Client: The target is a hemerythrin-like domain-containing protein from Gammaproteobacteria.

Target sequence: MWDPFLDLGIESIDKQHRRIVDFINDLHEAHTSHNRLSVARTLDDLVDYTVTHFAFEEQLMKAAKYPLYDEHIKNHASFTAHIYQYKQRYEAGEDIVLPLISKLKLWLIHHIDVEDRKYIPYVNKNTTQSWIQTALTQFWKLTS

Starting binder: SNNMTEEEYDERMAEIINEFKELLKEMLKKGHSKKEVRKIALEFFDVALKAQKKGDKKEAVKDLKEFLKKVEKLLQ

Predicted complex (target, then binder):
Amino acid sequence: MWDPFLDLGIESIDKQHRRIVDFINDLHEAHTSHNRLSVARTLDDLVDYTVTHFAFEEQLMKAAKYPLYDEHIKNHASFTAHIYQYKQRYEAGEDIVLPLISKLKLWLIHHIDVEDRKYIPYVNKNTTQSWIQTALTQFWKLTS
Amino acid sequence: SNNMTEEEYDERMAEIINEFKELLKEMLKKGHSKKEVRKIALEFFDVALKAQKKGDKKEAVKDLKEFLKKVEKLLQ
Repeated sequence: MWDPFLDLGIESIDKQHRRIVDFINDLHEAHTSHNRLSVARTLDDLVDYTVTHFAFEEQLMKAAKYPLYDEHIKNHASFTAHIYQYKQRYEAGEDIVLPLISKLKLWLIHHIDVEDRKYIPYVNKNTTQSWIQTALTQFWKLTS
Repeated sequence: SNNMTEEEYDERMAEIINEFKELLKEMLKKGHSKKEVRKIALEFFDVALKAQKKGDKKEAVKDLKEFLKKVEKLLQ
């Protein structure tokens, strides 16, 4: 599933992206097993992890003074809104898991390769915010 | 301006970050979920970045110490 081309070179971010792919695979496995409770749990965990991952990226971009920050967080908010719409439809009994998995995979690849890759040079250049980046990474490791 | 030196600020921030890291470890030891601890960690950085944007180093240190006290109360 994971393509090394998608590694951006920030270990914490790369690990978070790989974990999201794992959740997508878990969601597919839960669906093919016809276990509705397992699908609901995995979807909740996937949503929570993805939203937390976006918050981590937003703090990193803000600390790096990334000039396209506002556009990037708007893209995060739009995707989050779409995930919540699918979650509501699932809770209402709609058969949406396979369409959702397809959308998540395509969105994630585009998001990493096109949108996330743009902020990487700014994070790498901004040494005056190094304690923030180090602390974020350390606190994330404690909780991953 | 009449706040504190960059060296004083860095030292205070290092102390606060170490204290907070120990609080997060204690939360995990007491059975708080990793999701809850991650949320608290992200709130720390929201407070830190907002305080840094104000440009008042003493106020930033004060705001973060107040945040740590709130987290300590959650551990009771």

Consultant: Every structure and outcome here is a computer prediction, with nothing measured in a lab.

Client: The first variant swaps R to M at position 38, in the binder's second helix. The arginine lies against target T52, W140 and T143 and hydrogen-bonds to the T143 backbone. What happens?

Consultant: The swap is predicted to be harmless but no gain, so the starting binder remains the working design. Methionine keeps W140 and T143 while giving up T52 and the hydrogen bond. A long, flexible chain can apparently do much of the job without a charge.

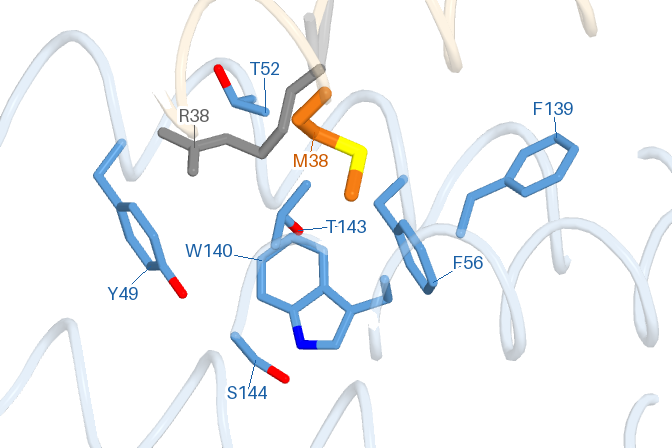
R to M at position 38 near target T52, W140 and T143, with the old side chain gray, the new one orange and target residues blue. Throughout, dashed lines are the polar contacts of just the one model drawn; the text follows the consensus of the predictions, so the two can differ.

Client: What about K to Y at position 21, R to Q at 38 and D to L at 46? Binder K21 hydrogen-bonds to target Q138 and touches F139 and L142, while binder D46 hydrogen-bonds to target Q59.

Consultant: Predicted affinity falls, and the variant is dropped. No reliable pose emerges. Changing several hydrogen-bonding side chains at once may cost too much, but I can't single one out.

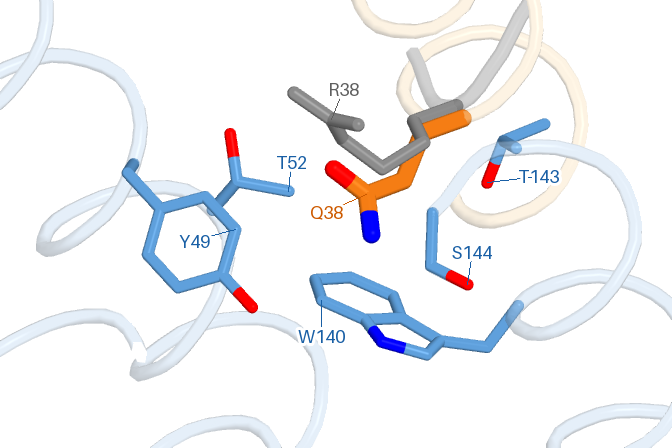
R to Q at position 38, overlaid on the earlier pose near target T52, W140 and T143.

Client: Next come K to R at position 21, K to L at 34 and F to L at 45. Binder K34 touches target T143 and hydrogen-bonds to the S144 backbone. Binder F45 spreads across target Q59, I132, A135, L136 and F139.

Consultant: Predicted affinity holds about level, and the working design stays. R21 only grazes its neighbors, L34 keeps T143, and L45 keeps just L136. Losing so much contact at so little cost suggests that the ring at 45 is dispensable.

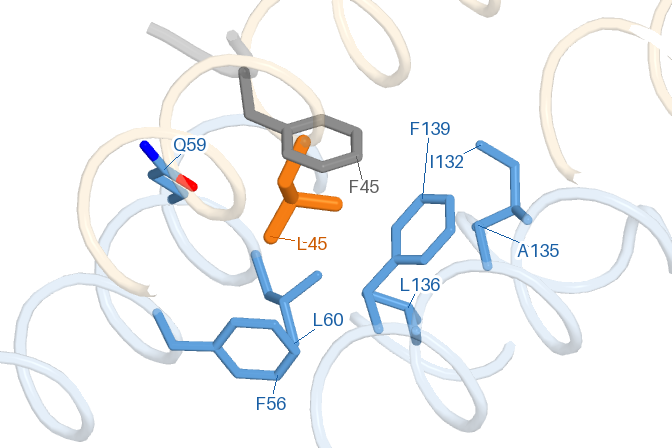
F to L at position 45 among target Q59, I132, A135, L136 and F139.

Client: And K to E at position 53, K to E at 58 and A to I at 60? None has a steady partner on the target.

Consultant: Together they are predicted to be neutral and are not kept. Binder E53 brushes target K62, the two third-helix positions stay clear, and binder D46 loses its bond to target Q59. These sites probably lie too far out to matter much.

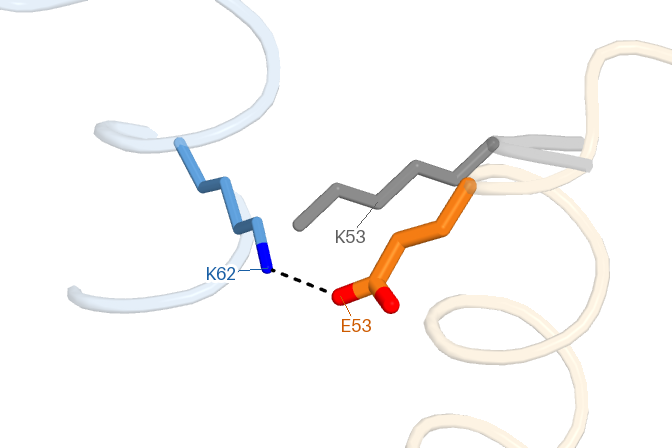
K to E at position 53 beside target K62.

Client: Suppose the only swap is F to V at position 45, replacing the ring that spans target Q59 and the hydrophobic patch around L136.

Consultant: Predicted affinity rises, making this the working design. Valine keeps target Q59, L136 and F139. Binder L42 now touches Q59 and bonds to it through its backbone, and binder L49 reaches target I132, though D46 loses its hydrogen bond. I infer that a compact side chain lets the second helix settle more snugly.

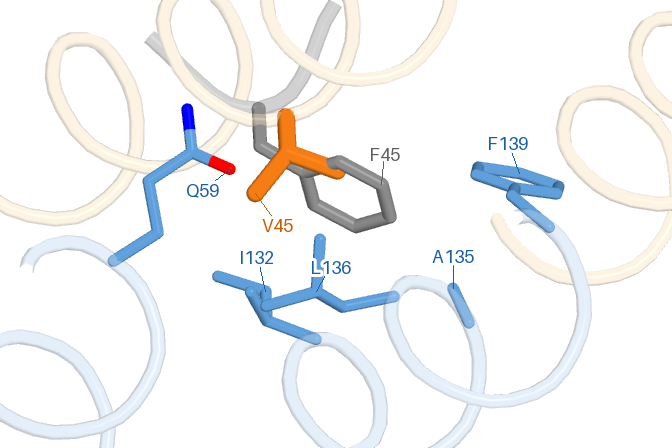
F to V at position 45 near target Q59, L136 and F139.

Client: From there, how about L to I at position 28, V to I at 45 and K to R at 73? Binder L28 grazes target L142, V45 has the contacts you just gave, and K73 is off the interface.

Consultant: This set is predicted to be harmful, so V45 stays. I28 rests against target L142 and I45 keeps valine's partners, but binder R38 loses a hydrogen bond to target T143, and binder L49 leaves target K62. The extra carbon at 45 might shift the helix, although that swap isn't isolated.

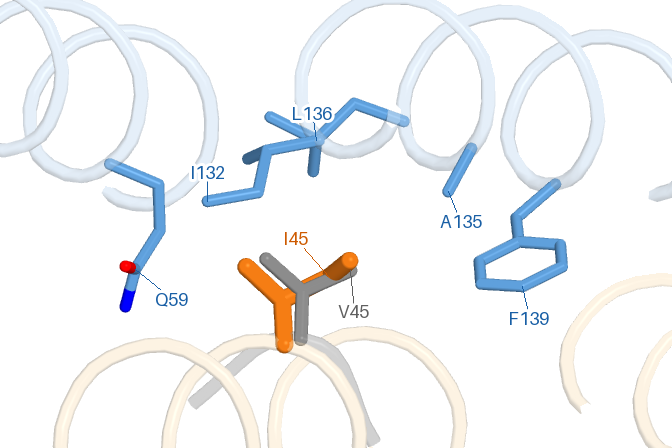
V to I at position 45 near target Q59, L136 and F139.

Client: Take K to V at position 35, L to W at 42 and L to M at 49. Binder K35 forms a salt bridge with target D48, L42 meets target A55 and Q59, and L49 nestles among target Q59, K62, A63 and I132.

Consultant: Predicted affinity falls sharply, with no dependable pose, and the variant is discarded. Valine cannot form the salt bridge and tryptophan may be too bulky, but both explanations are guesses.

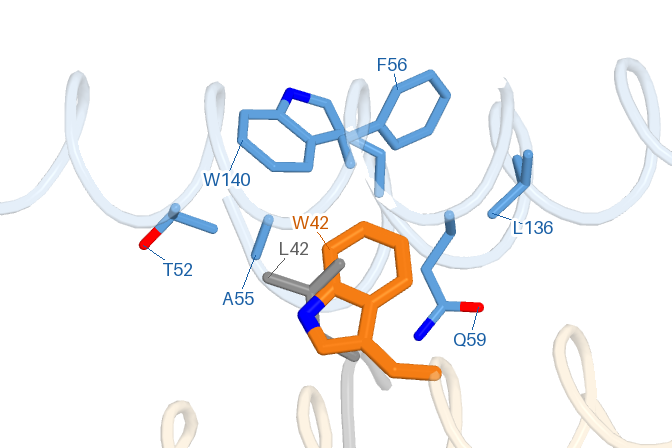
L to W at position 42 near target A55, F56 and Q59.

Client: What of A to G at position 41, K to E at 50 and K to Q at 53? Binder A41 touches target F139, and neither lysine has a steady contact.

Consultant: The trio is predicted to be helpful, and all three enter the working design. G41 barely reaches F139, Q53 skims target K62, and E50 has no steady partner. Binder D46 regains target Q59, while L42 leaves target A55. Removing positive charge near K62 may ease repulsion, or glycine may make room; the credit can't be divided.

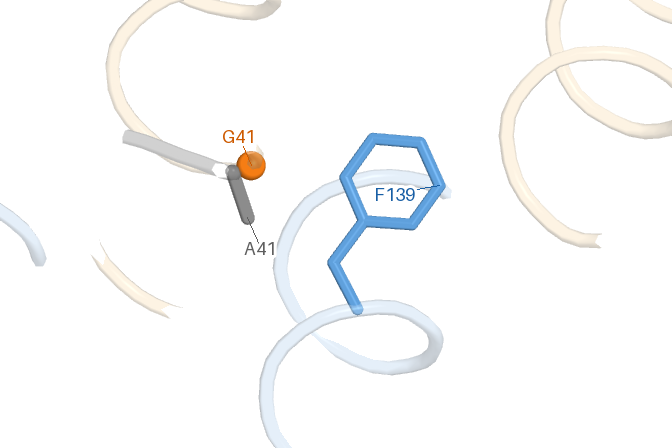
A to G at position 41 beside target F139.

Client: Now F to L at position 20, L to Q at 28 and L to F at 49. In the first helix, binder F20 leans on target F139 and L28 on target L142. L49 still sits between target K62 and I132.

Consultant: A steep fall in predicted affinity rules this out, and the placement is uncertain. Plausibly the first helix loses hydrophobic cover just as position 49 becomes crowded.

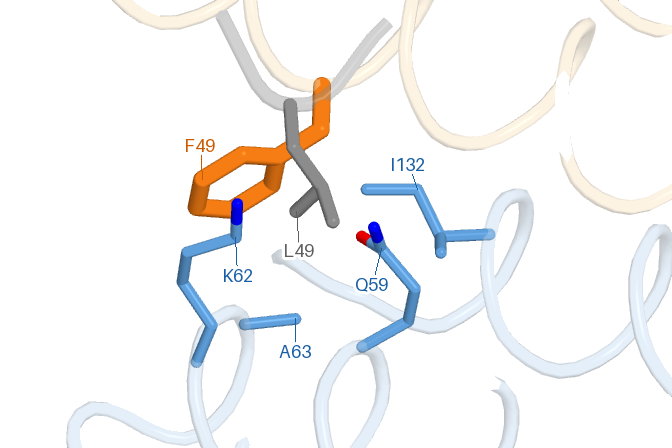
L to F at position 49 among target Q59, K62, A63 and I132.

Client: How do V to A at position 45, D to S at 46 and Q to I at 53 fare? The old residues contact the target's L136 patch, bond to its Q59 and skim its K62, respectively.

Consultant: They are predicted to be very harmful and are left behind. No trustworthy pose is found. Alanine may be too small to fill valine's space, though the loss of polar groups at 46 and 53 could also matter.

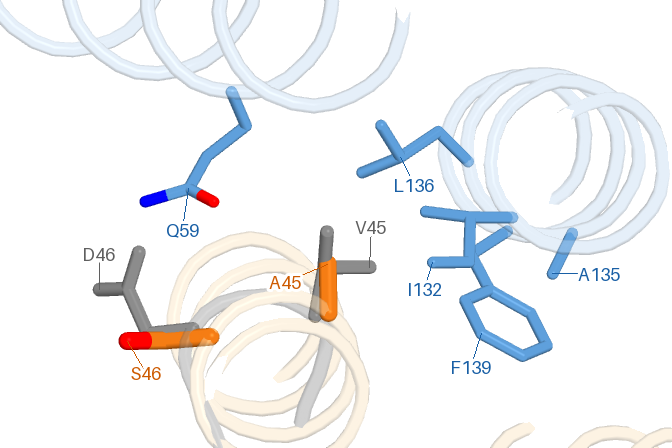
V to A at position 45 and D to S at 46 near target Q59, L136 and F139.

Client: And K to V at position 21 alone? In the working design this lysine only lightly touches target Q138, F139 and L142.

Consultant: Predicted affinity falls, so lysine stays. Valine contacts Q138, but binder I17 and F20 both lose target F139, and R38 loses a bond to target T143. A short, branched residue may seat the first helix less well than a long one, which would fit arginine being tolerated earlier.

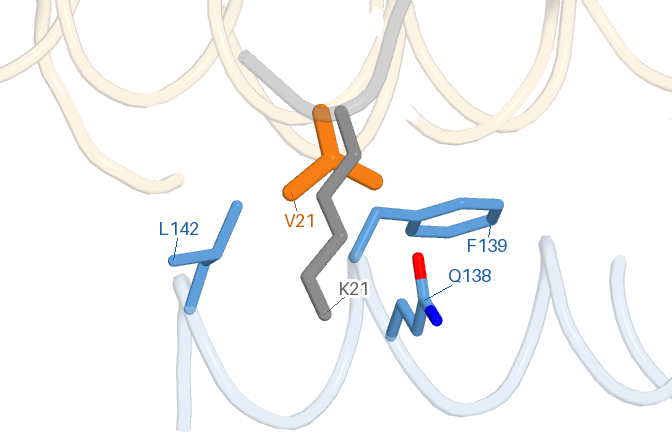
K to V at position 21 near target Q138, F139 and L142.

Client: Consider R to L at position 38, K to F at 39 and L to Q at 42. Binder R38 touches target T52 and W140 and bonds to T143, K39 grazes target D48, and L42 lies against target F56 and Q59.

Consultant: Predicted affinity drops a long way, and none is kept. L38 retains its neighbors and adds target F139 but makes no hydrogen bonds. F39 finds no partner, Q42 keeps Q59 but loses F56, and binder I17 slips off F139. Since methionine was tolerated at 38 earlier, I suspect the lost hydrophobic contact at 42 contributes.

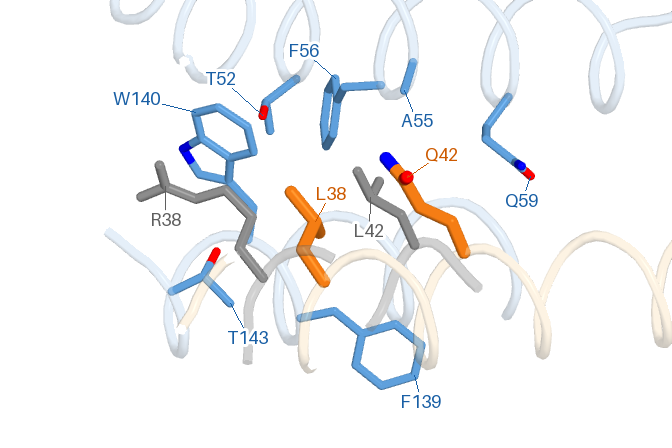
R to L at position 38 and L to Q at 42 near target T52, F56, Q59 and T143.

Client: What about K to Y at position 25, G to T at 41 and L to Y at 42? Binder K25 rests on target L142, G41 is just within reach of target F139, and L42 is as before.

Consultant: The combination is predicted to be strongly harmful and is set aside. The pose is unreliable, but added bulk at 41 and 42 could hold the second helix away from the target.

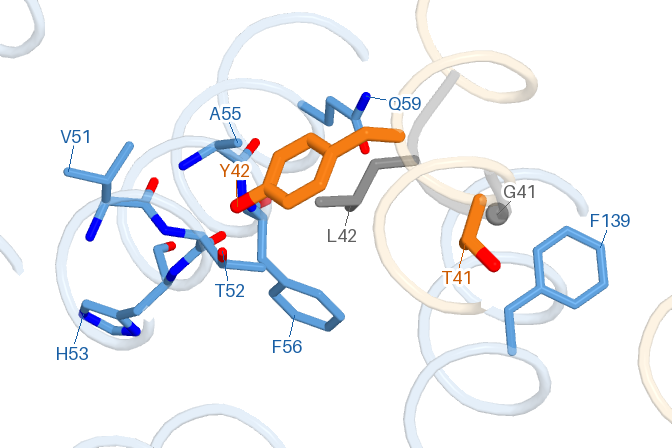
L to Y at position 42 and G to T at 41, overlaid on the earlier pose near target F56, Q59 and F139.

Client: Then Y to M at position 9, M to I at 13 and L to D at 49? Binder Y9 brushes target W131, M13 lies against it, and L49 occupies its site by target A63 and I132.

Consultant: Predicted affinity falls heavily, no clear pose remains, and the working design is unchanged. Aspartate would put a charge in a partly hydrophobic site, a likely cost even with target K62 nearby. The swaps beside W131 may add to it.

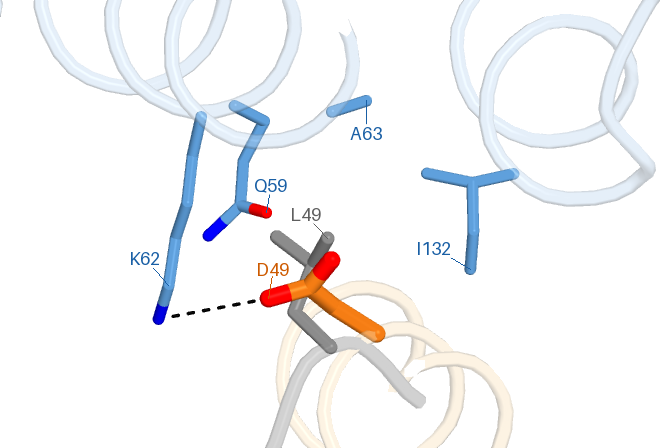
L to D at position 49 among target Q59, K62, A63 and I132.

Client: What does A to G at position 48 do? This binder alanine presses against target W131.

Consultant: It is predicted to be helpful and joins the working design. Glycine hardly touches W131, but binder Y9 and Q52 now hydrogen-bond to it, with Y9 also lying against the ring. Binder L42 and D46 lose side-chain contact with target Q59. Removing the methyl group seems to make room for the tryptophan, outweighing glycine's usual cost in a helix.

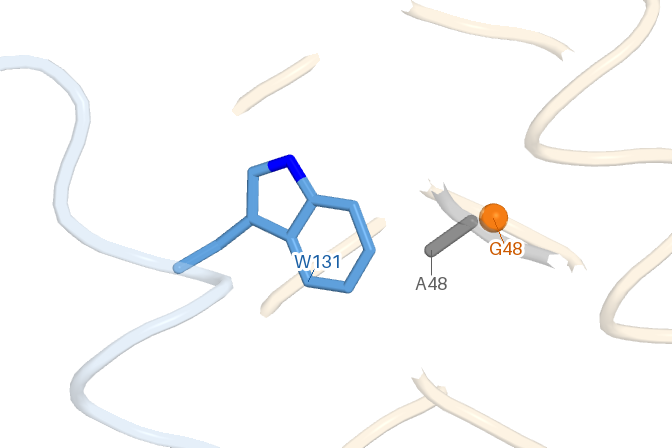
A to G at position 48 beside target W131.

Client: Next are F to Y at position 20, L to F at 49 and L to T at 64. Binder F20 touches target F139, L49 has its usual partners, and L64, in the third helix, touches target W131.

Consultant: The fall in predicted affinity is large, so these are dropped. Y20 turns to target A135 and Q138, bonding to the A135 backbone. F49 loses target Q59, T64 loses W131, and binder I17 and K21 leave F139. New contacts form elsewhere, but apparently don't repay the first helix's lost hold on F139.

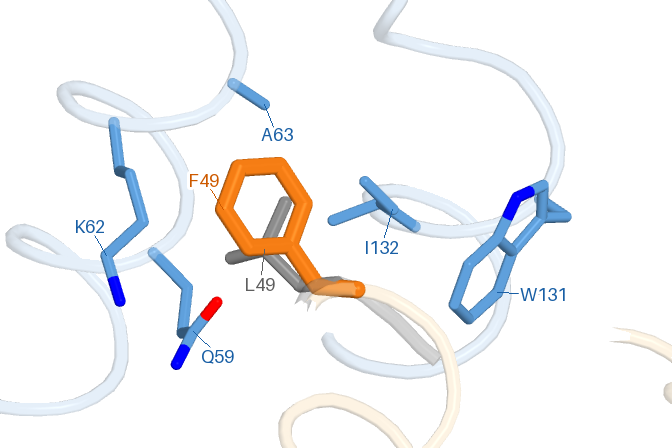
L to F at position 49 near target Q59, K62, A63, W131 and I132.

Client: And Y to F at position 9, N to E at 18 and L to I at 49? Binder Y9 touches and bonds to target W131, N18 has no steady partner, and L49 meets target Q59, K62, A63 and I132.

Consultant: Predicted affinity rises, and this becomes the working design. F9 stays on W131 without the hydrogen bond, E18 grazes target Q138, and I49 adds W131 to leucine's partners. Binder V45 trades target F139 for W131 and I132, while R38 bonds to target T52 and leaves W140. Closer hydrophobic contact around W131 is a plausible reason, though no swap is isolated.

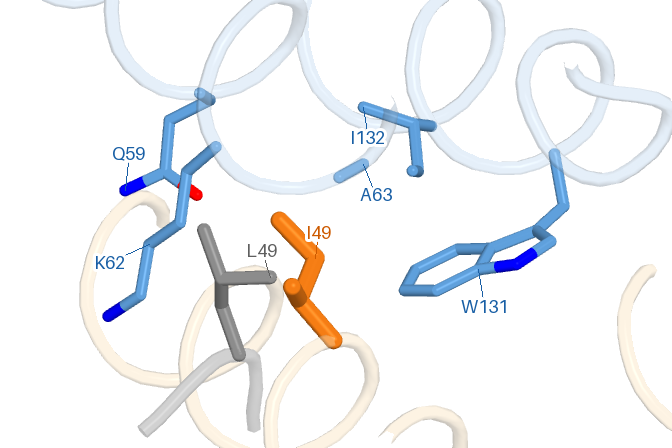
L to I at position 49 among target Q59, K62, A63, W131 and I132.

Client: Which design comes out best overall?

Consultant: That one, with a confidently modelled interface and predicted affinity far above the start. It carries F9, E18, G41, V45, G48, I49, E50 and Q53.

Final binder: SNNMTEEEFDERMAEIIEEFKELLKEMLKKGHSKKEVRKIGLEFVDVGIEAQQKGDKKEAVKDLKEFLKKVEKLLQ

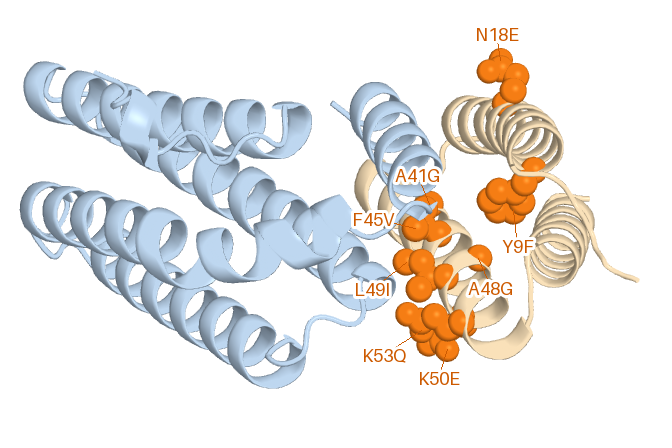
The final complex, with the target pale blue, the binder pale orange and side chains that differ from the start as orange spheres.

Client: So what does this target want from a binder?

Consultant: The predictions favor hydrophobic cover along the target's W131, F139 and L142, supplied by binder F9, M13, I17, F20, L24, L28 and F44, with a long side chain at 21. On the binder's second helix they favor leucine at 42, compact valine at 45, isoleucine or leucine at 49, and glycine at 48 to leave room for target W131. Position 41 stays small.

Polar residues suit the rim. In the final model, binder R38 pairs with target D48 and bonds to T52 and T143, binder D46 and E50 form salt bridges with target K62, and binder Q52 bonds to target W131.

The predictions disfavor valine at 21 and the original ring at 45. Less certainly, since these came in combinations, they argue against replacing F20, aromatic or polar residues at 42, alanine at 45, and a ring or charge at 49.